Client: Which surface of the chaperone modulatory protein CbpM does this nanobody cover?

Consultant: A nonpolar patch with charged edges, formed by the N-terminal loop, the helix after it and a later helix. Structures and outcomes here are all computed predictions, and no experiment has confirmed them.

Client: Here is the target: MTEHYFKLSLTDICVAVRLPEAVFVELVQHDIVRPLGAEPAQWVFDTSMLAIAQRAARLHRDLELDWAAVAIVEKLIEQREQLQSENQLLRQQLDRFLDESRNF

And the starting nanobody: QVQLVETGGGLVQAGGSLRLSCAASGNISSIVVNGWFRQAPGKQRELVAAIFLSGSINYADSVKGRFTISRDNTKGSVYLQMNSLKPEDTAVYYCAANSLDILDEVSDYWGRGTQVTVSS

Here is the predicted structure of the unmutated complex.
């Protein structure tokens, strides 16, 4: 899976989401996106961070949230998405178990 | 939604050249990166080359200096020029793209793949 994704530099991701690099540095400083690398010139992003960055910018712009508030919202969305994924997996496992007991 | 179709694969002798083409149709304006991946039998799929909306290009170390990726921005076509081919380049080559839509969704698109076989 990780071998099947593109790796983006700061310039690449900023062009893709149409954000100034200074704004994108704010996203990293507030832990909204977490690239690999110590310094901006060395940062490596993956494409999953494109959606996060674009949404964060929209929340900041459209809801007039400061970056600290945006960071909290992004964390809650991430947690909600993770819980939904776990719920779906558990329901699929339960359904499979119930179907197997009916077929015996 | 984007469809990708590869052409140009085939059988070639070691040291030879081959040019792969990837035609894109659909909402190509949403594409933010194009690339080529390859998968040899029994191996994991690996990135070969990528070209970004910024114009940046990345290559796998194993193909640097031998392969060249390019993109025709007006047609949305992506090309991979493969020179000095070696038997280890034998694989199915896949055209791939990521898109970012206005609903903040990233989508992965893959072609069906084209076989490249390099004989020794």
């Amino acid at each position: 899976m990780t071998e099947h994704y593109f790796k983006l530099s700061l310039t690449d991701i900023c062009v893709a989401v149409r954000l100034p690099e200074a704004v994108f540095v704010e996203l990293v400083q507030h832990d909204i996106v977490r690239p690999l690398g110590a310094e901006p010139a060395q940062w490596v992003f993956d494409t999953s961070m494109l959606a996060i960055a674009q949404r964060a910018a929209r929340l900041h712009r459209d809801l007039e949230l400061d970056w600290a508030a945006v960071a909290i919202v992004e964390k809650l969305i991430e947690q909600r998405e993770q819980l939904q994924s776990e719920n779906q997996l558990l329901r699929q496992q339960l359904d499979r178990f119930l179907d197997e007991s009916r077929n015996f | 939604q984007v469809q990708l179709v590869e052409t140009g694969g085939g059988l070639v002798q070691a040291g030879g050249s081959l040019r792969l083409s990837c035609a894109a149709s659909g909402n190509i304006s949403s594409i933010v990166v194009n690339g080529w991946f390859r998968q040899a039998p029994g191996k994991q799929r690996e990135l070969v080359a990528a070209i970004f909306l910024s114009g940046s290009i990345n290559y796998a170390d194993s193909v640097k200096g031998r392969f060249t990726i390019s993109r025709d921005n007006t047609k949305g076509s992506v090309y991979l020029q493969m020179n000095s081919l070696k038997p280890e380049d034998t694989a199915v080559y896949y055209c791939a793209a990521n898109s970012l839509d206005i609903l903040d969704e990233v989508s992965d698109y893959w072609g069906r793949g084209t076989q490249v076989t390099v004989s020794s």

Numbering runs sequentially along each chain, without an antibody scheme. What do the nanobody mutations Phe52Trp and Asp104Gln do together?

Consultant: Phe52, in CDR2, lies against target Lys7, Leu8 and Asp12. Asp104, in CDR3, hydrogen-bonds to target Gln54, touches Arg55 and forms a salt bridge with Arg58. The variant scores far below the start, with no reliable placement. Extra bulk or the lost charge could be responsible.

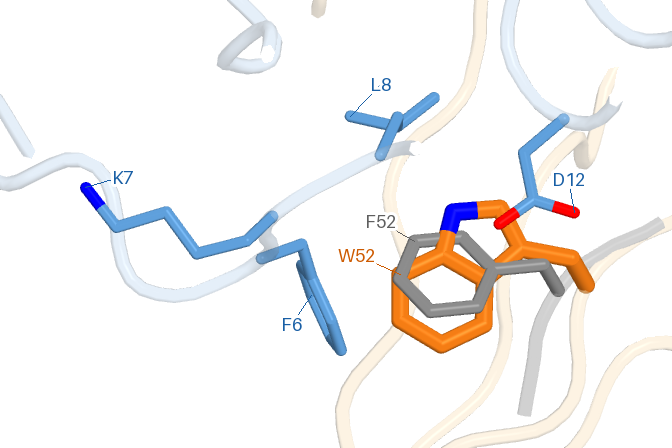
Phe52Trp beside target Phe6, Lys7, Leu8 and Asp12, with the old side chain gray, the new one orange and target residues blue. These views use one predicted model apiece and draw its polar contacts as dashes; only those that persist from model to model count as bonds in the text.

Client: And Ser54Tyr with Asp104Trp?

Consultant: Ser54, in CDR2, hydrogen-bonds to target Asp12 and touches Val15, while Asp104 pairs with target Arg58. Computed binding goes down sharply, and the pose becomes uncertain. Both small polar residues become large rings, so their effects cannot be separated.

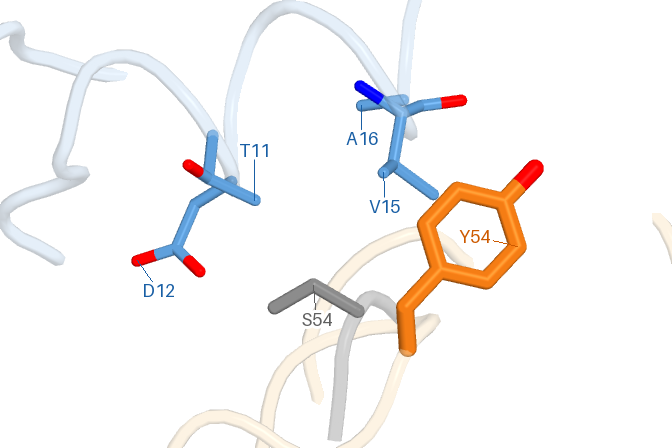
Ser54Tyr, overlaid on the earlier pose, near target Asp12 and Val15.

Client: What about Leu53Phe alone?

Consultant: Leu53, in CDR2, just grazes target Val15 and Ala16. This variant ranks far worse and has no dependable pose. A rigid ring may fit poorly against that helix.

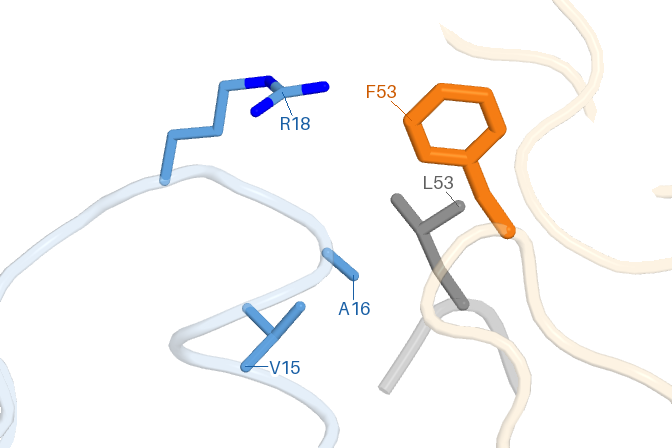
Leu53Phe near target Val15, Ala16 and Arg18.

Client: How does Val33Tyr fare?

Consultant: Val33, in CDR1, sits against target Phe6. The modelled interaction gets much weaker, with no trustworthy arrangement. Several nanobody side chains already surround Phe6, probably leaving too little room for tyrosine.

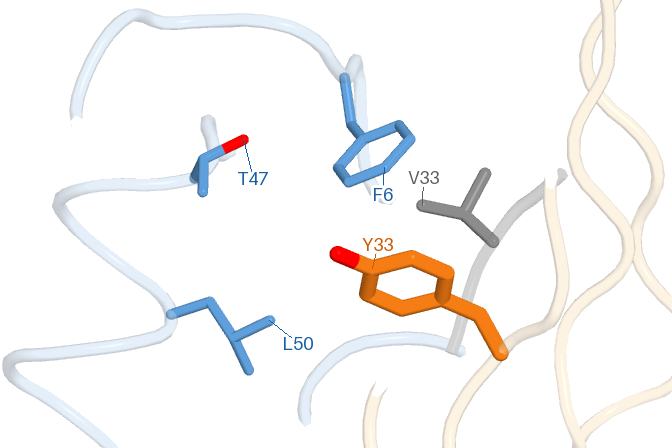
Val33Tyr with target Phe6, Thr47 and Leu50.

Client: Suppose Gly35Ile accompanies Leu53Phe?

Consultant: Gly35, in CDR1, brushes target Phe6, as Leu53 does Val15 and Ala16. The pair scores far below the start and cannot be placed confidently. Leu53Phe does that alone, so this says little about Ile35.

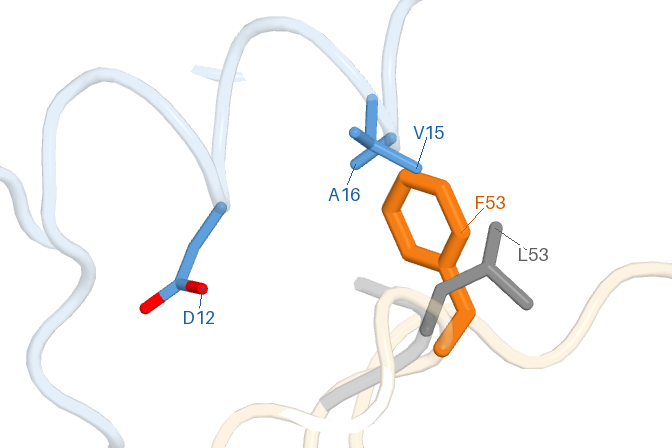
Leu53Phe, overlaid on the earlier pose, near target Val15 and Ala16.

Client: And Val33Phe with Asp104Thr?

Consultant: These replace the valine against target Phe6 and the acid facing target Arg58. Computed binding falls steeply, leaving the pose unresolved. Phenylalanine may crowd the site like tyrosine, and threonine cannot form the salt bridge.

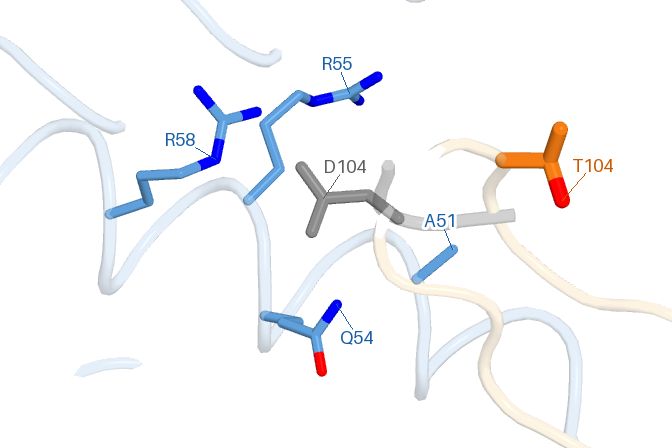
Asp104Thr, overlaid on the earlier pose, near target Gln54, Arg55 and Arg58.

Client: What does Ser54Trp do?

Consultant: It replaces the serine bonded to target Asp12, and the variant ranks worse. Trp54 reaches target Leu8, Val15, Ala16 and Leu50, but the hydrogen bond disappears. Nanobody Phe52 loses target Lys7 and Asp12, and nanobody Val32 loses Ala16. Despite added contacts with target Phe6 and Thr47, the ring seems to displace its neighbors.

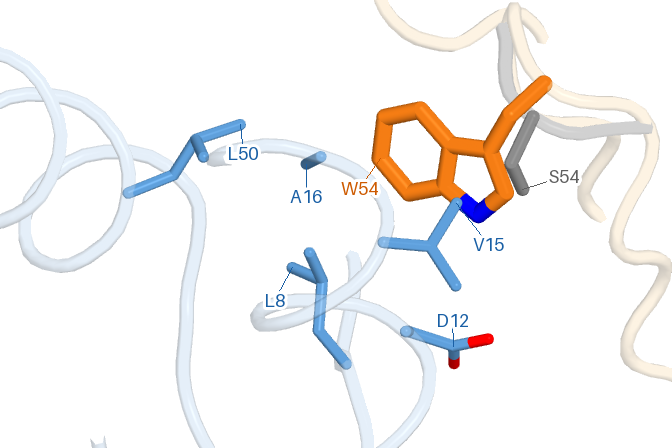
Ser54Trp, with the old binder overlaid on the new pose, among target Leu8, Asp12, Val15, Ala16 and Leu50.

Client: What about Ser56Asp with Ile102Met?

Consultant: Ser56, in CDR2, hydrogen-bonds to target Asp12, and Ile102, in CDR3, skims target Gln54. The variant scores above the start and becomes the working design. Met102 still only skims Gln54, while Asp56 puts a negative charge against Asp12, which should repel it. The contacts do not explain the gain.

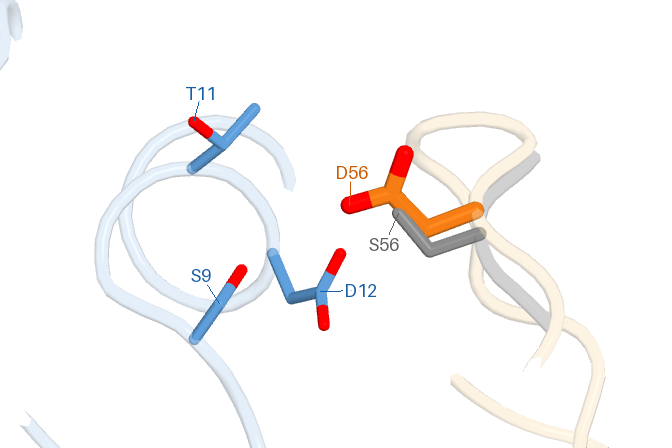
Ser56Asp near target Ser9, Thr11 and Asp12.

Client: From there, how does Val32Lys do?

Consultant: Val32, in CDR1, rests on target Ala16. The modelled interaction gets much weaker. Lys32 keeps that contact and hydrogen-bonds to Ala16's backbone, and nanobody Trp110 meets target Tyr5. However, nanobody Leu53 loses target Val15, and Phe37 loses target His4. A long, charged side chain probably suits this nonpolar spot poorly.

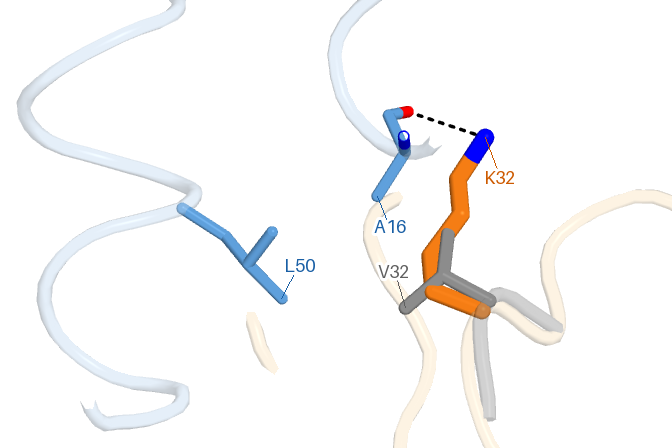
Val32Lys near target Ala16 and Leu50.

Client: And Leu53Trp?

Consultant: In the working design, Leu53 lies against target Val15. With tryptophan, computed binding goes far down and no convincing pose emerges. As with phenylalanine, the ring may be too bulky.

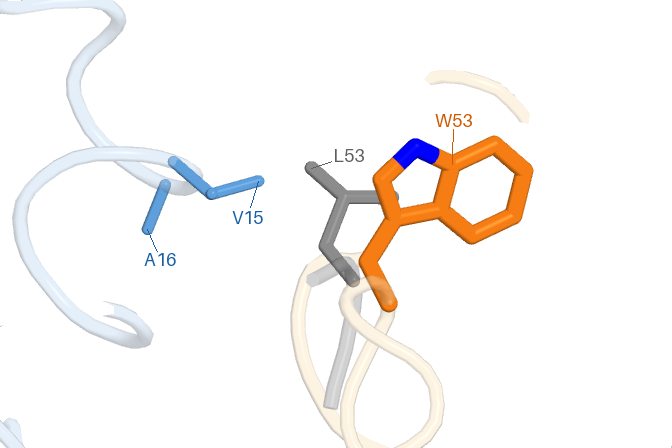
Leu53Trp beside target Val15 and Ala16.

Client: What happens with Val33Asn and Phe52Trp?

Consultant: Val33 touches target Phe6, and Phe52 covers target Lys7, Leu8 and Asp12. The combination ranks far worse, without a credible placement. Asparagine brings polarity to a greasy site and tryptophan adds bulk; either might be the cause.

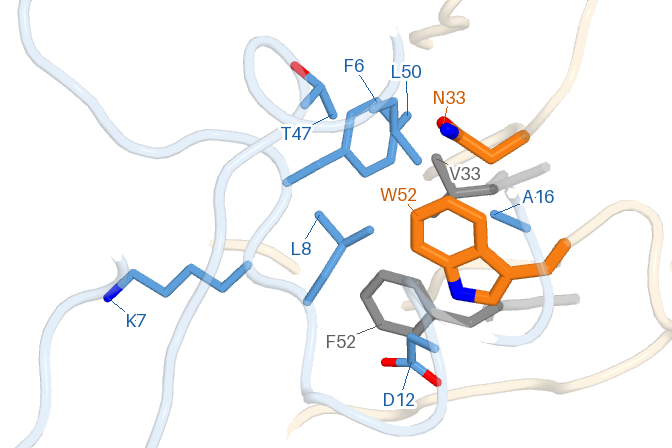
Val33Asn and Phe52Trp near target Phe6, Lys7, Leu8 and Asp12.

Client: How about Asn98Val?

Consultant: Asn98, in CDR3, touches target Phe6 and Thr47, hydrogen-bonding to the latter. The modelled interaction gets stronger, making this the working design. Val98 keeps both contacts without the bond. Nanobody Leu100 settles against target Val17 and Asp108 bonds to target Thr2, although contacts with target His4 and Lys7 lapse. A nonpolar neighbor for Phe6 apparently outweighs the hydrogen bond.

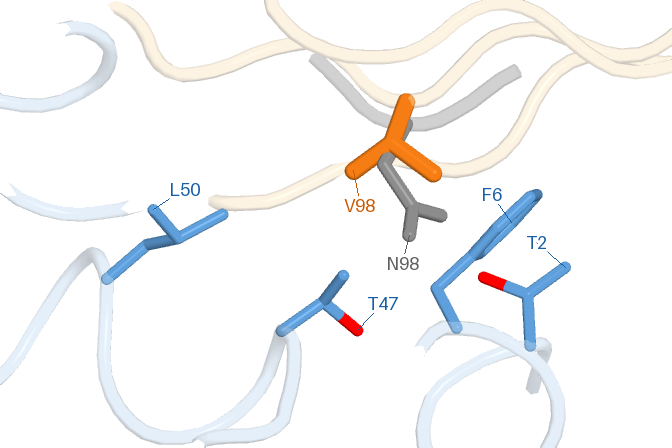
Asn98Val with target Thr2, Phe6, Thr47 and Leu50.

Client: And Asn58Thr with Leu100His?

Consultant: Asn58, in CDR2, grazes target Lys7. Leu100, in CDR3, nestles among target Val17, Leu50, Ala51 and Gln54. The variant scores below the working design. Thr58 makes no lasting contact, His100 keeps only Val17 and Leu50, and nanobody Asp101 and Asp104 lose their hydrogen bonds to Gln54. Histidine may unsettle the loop, though it is not isolated here.

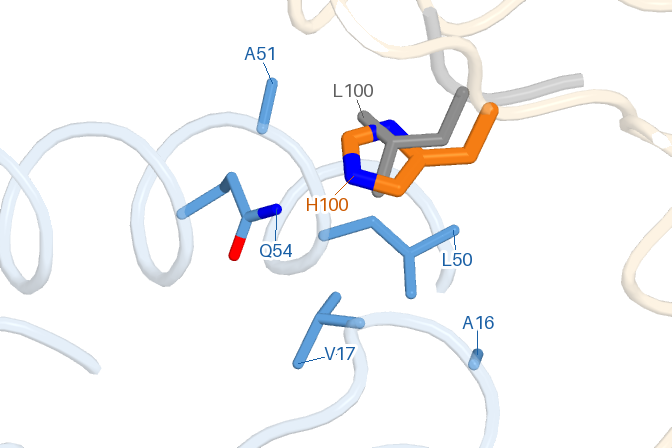
Leu100His among target Val17, Leu50, Ala51 and Gln54.

Client: What do Asp56Tyr and Val106Tyr give?

Consultant: Asp56 abuts target Asp12, and Val106, in CDR3, lies on target Leu50 and Ala51. Computed binding drops heavily, and the complex has no well-defined pose. Either tyrosine could crowd the interface.

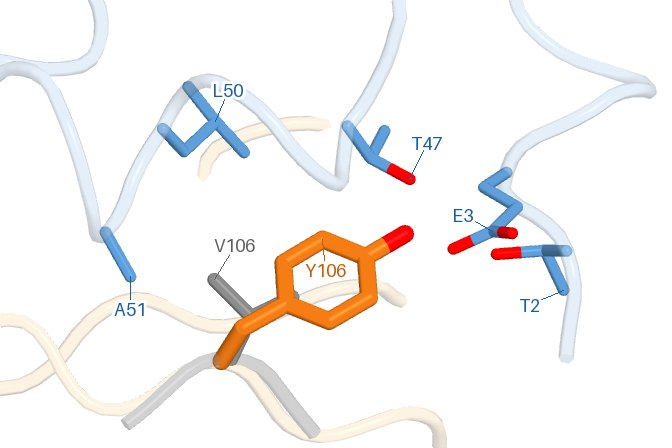
Val106Tyr, overlaid on the earlier pose, near target Thr47, Leu50 and Ala51.

Client: And Asp104Met with Asp108Val?

Consultant: Asp104 bonds to target Gln54 and Arg58, while Asp108, also in CDR3, hydrogen-bonds to target Thr2's side chain and backbone. The variant ranks far worse. Met104 lies along target Gln54, Arg55 and Arg58, and Val108 touches target Glu3, but their polar bonds vanish, as does nanobody Asp101's bond to Gln54. Nonpolar contact seems a poor substitute on these polar edges.

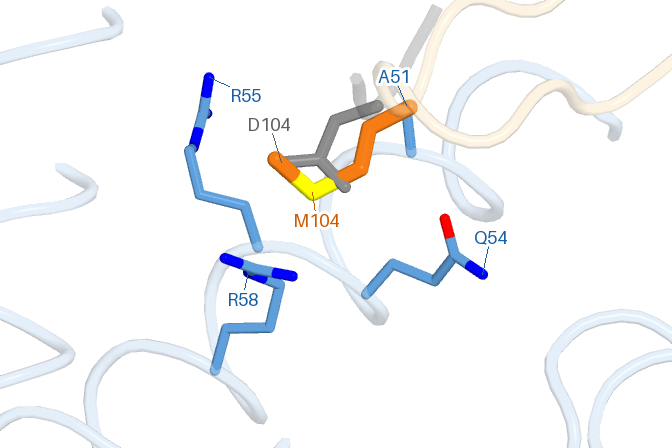
Asp104Met near target Gln54, Arg55 and Arg58.

Client: What about Val33Ile with Asn58Asp?

Consultant: Val33 meets target Phe6, and Asn58 only brushes target Lys7. Computed binding goes up, and both mutations enter the working design. Ile33 reaches target Leu8 as well as Phe6, while Asp58 has no persistent contact. Nanobody Leu47 gains target Tyr5, and Val98 loses target Thr47. Isoleucine plausibly fills a small gap, but Asp58 may contribute too.

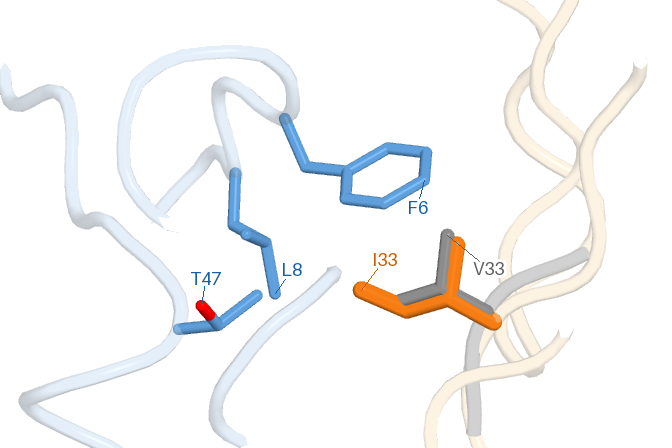
Val33Ile with target Phe6, Leu8 and Thr47.

Client: What does the reversion Asp56Ser do?

Consultant: Asp56 sits close to the like charge of target Asp12. Without it, the design scores about the same, so the working design stays. Ser56 restores the hydrogen bond to Asp12, and nanobody Asp108 bonds to target Met1's backbone. The tie hints that Met102 mattered more in the earlier pair, though the background has since changed.

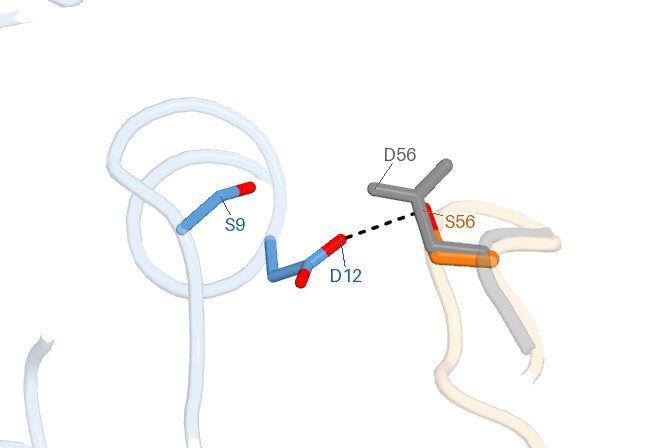
Asp56Ser near target Ser9 and Asp12.

Client: And Ser107His?

Consultant: Ser107, in CDR3, has no consistent target contact. Computed binding is essentially unchanged, and the mutation is not kept. Histidine finds no steady partner either, probably explaining the indifference.

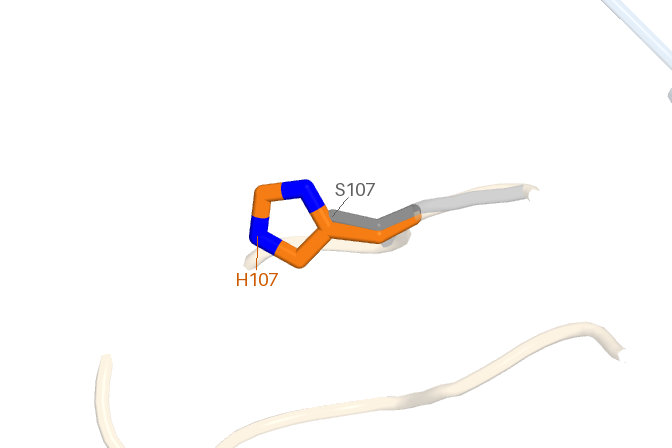
Ser107His, with no target residue close enough to draw.

Client: How do Ser29Asp and Asp56Ser fare together?

Consultant: Ser29, in CDR1, grazes target Arg18, and Asp56 abuts target Asp12. The variant ranks about level, and neither mutation is carried forward. Ser56 again bonds to Asp12, but Asp29 still only grazes Arg18, apparently too loosely for their opposite charges to help.

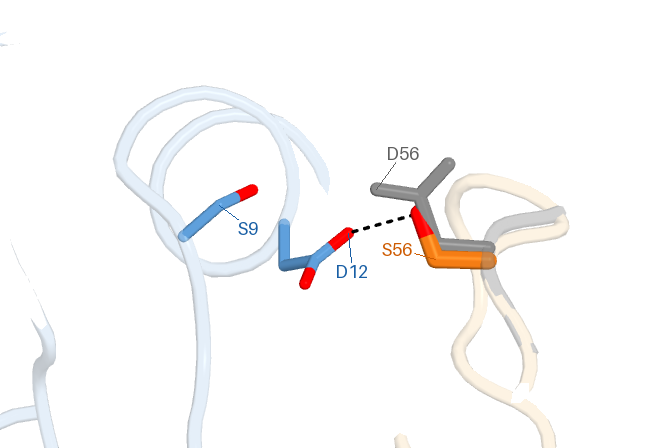
Asp56Ser beside target Ser9 and Asp12.

Client: Which design is best overall?

Consultant: The one carrying Val33Ile, Ser56Asp, Asn58Asp, Asn98Val and Ile102Met. It ranks far better than the start, with a confidently predicted interface.

Its sequence is: QVQLVETGGGLVQAGGSLRLSCAASGNISSIVINGWFRQAPGKQRELVAAIFLSGDIDYADSVKGRFTISRDNTKGSVYLQMNSLKPEDTAVYYCAAVSLDMLDEVSDYWGRGTQVTVSS

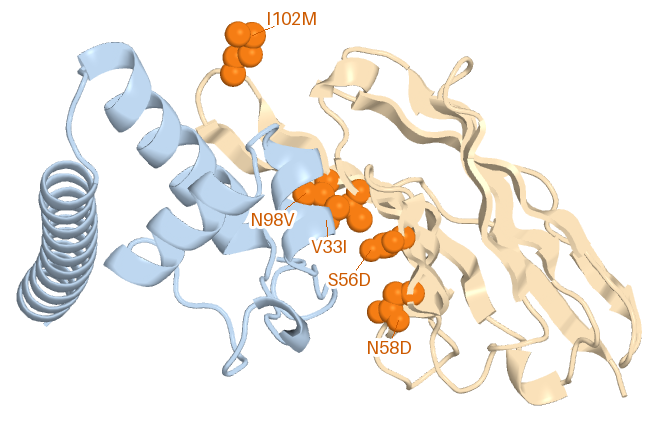
The final complex, with the target pale blue, the binder pale orange and side chains that differ from the start as orange spheres.

Client: So what does this target want from a binder?

Consultant: The predictions favor a snug nonpolar surround for target Phe6: nanobody Ile33 and Val98, alongside Phe37, Leu47 and Ala50. On the target's early helix, they favor nanobody Val32 against Ala16, Leu53 against Val15, and a small hydrogen-bond donor, Ser54, at Asp12. Nanobody Phe52 covers target Leu8, while Leu100 and Val106 cover target Leu50.

At the edges, they favor nanobody Asp104 facing target Arg58 and Gln54, Asp101's backbone bonding to Gln54, and Asp108 facing target Thr2, although neither Asp104 nor Asp108 is ever changed alone. Nanobody position 56 accepts serine or aspartate, and 29 and 107 appear tolerant.

They argue against aromatic rings at nanobody positions 33, 53 and 54, lysine at 32, and trading the edge acids for nonpolar residues. Modest changes in size that preserve the surrounding contacts look the most promising.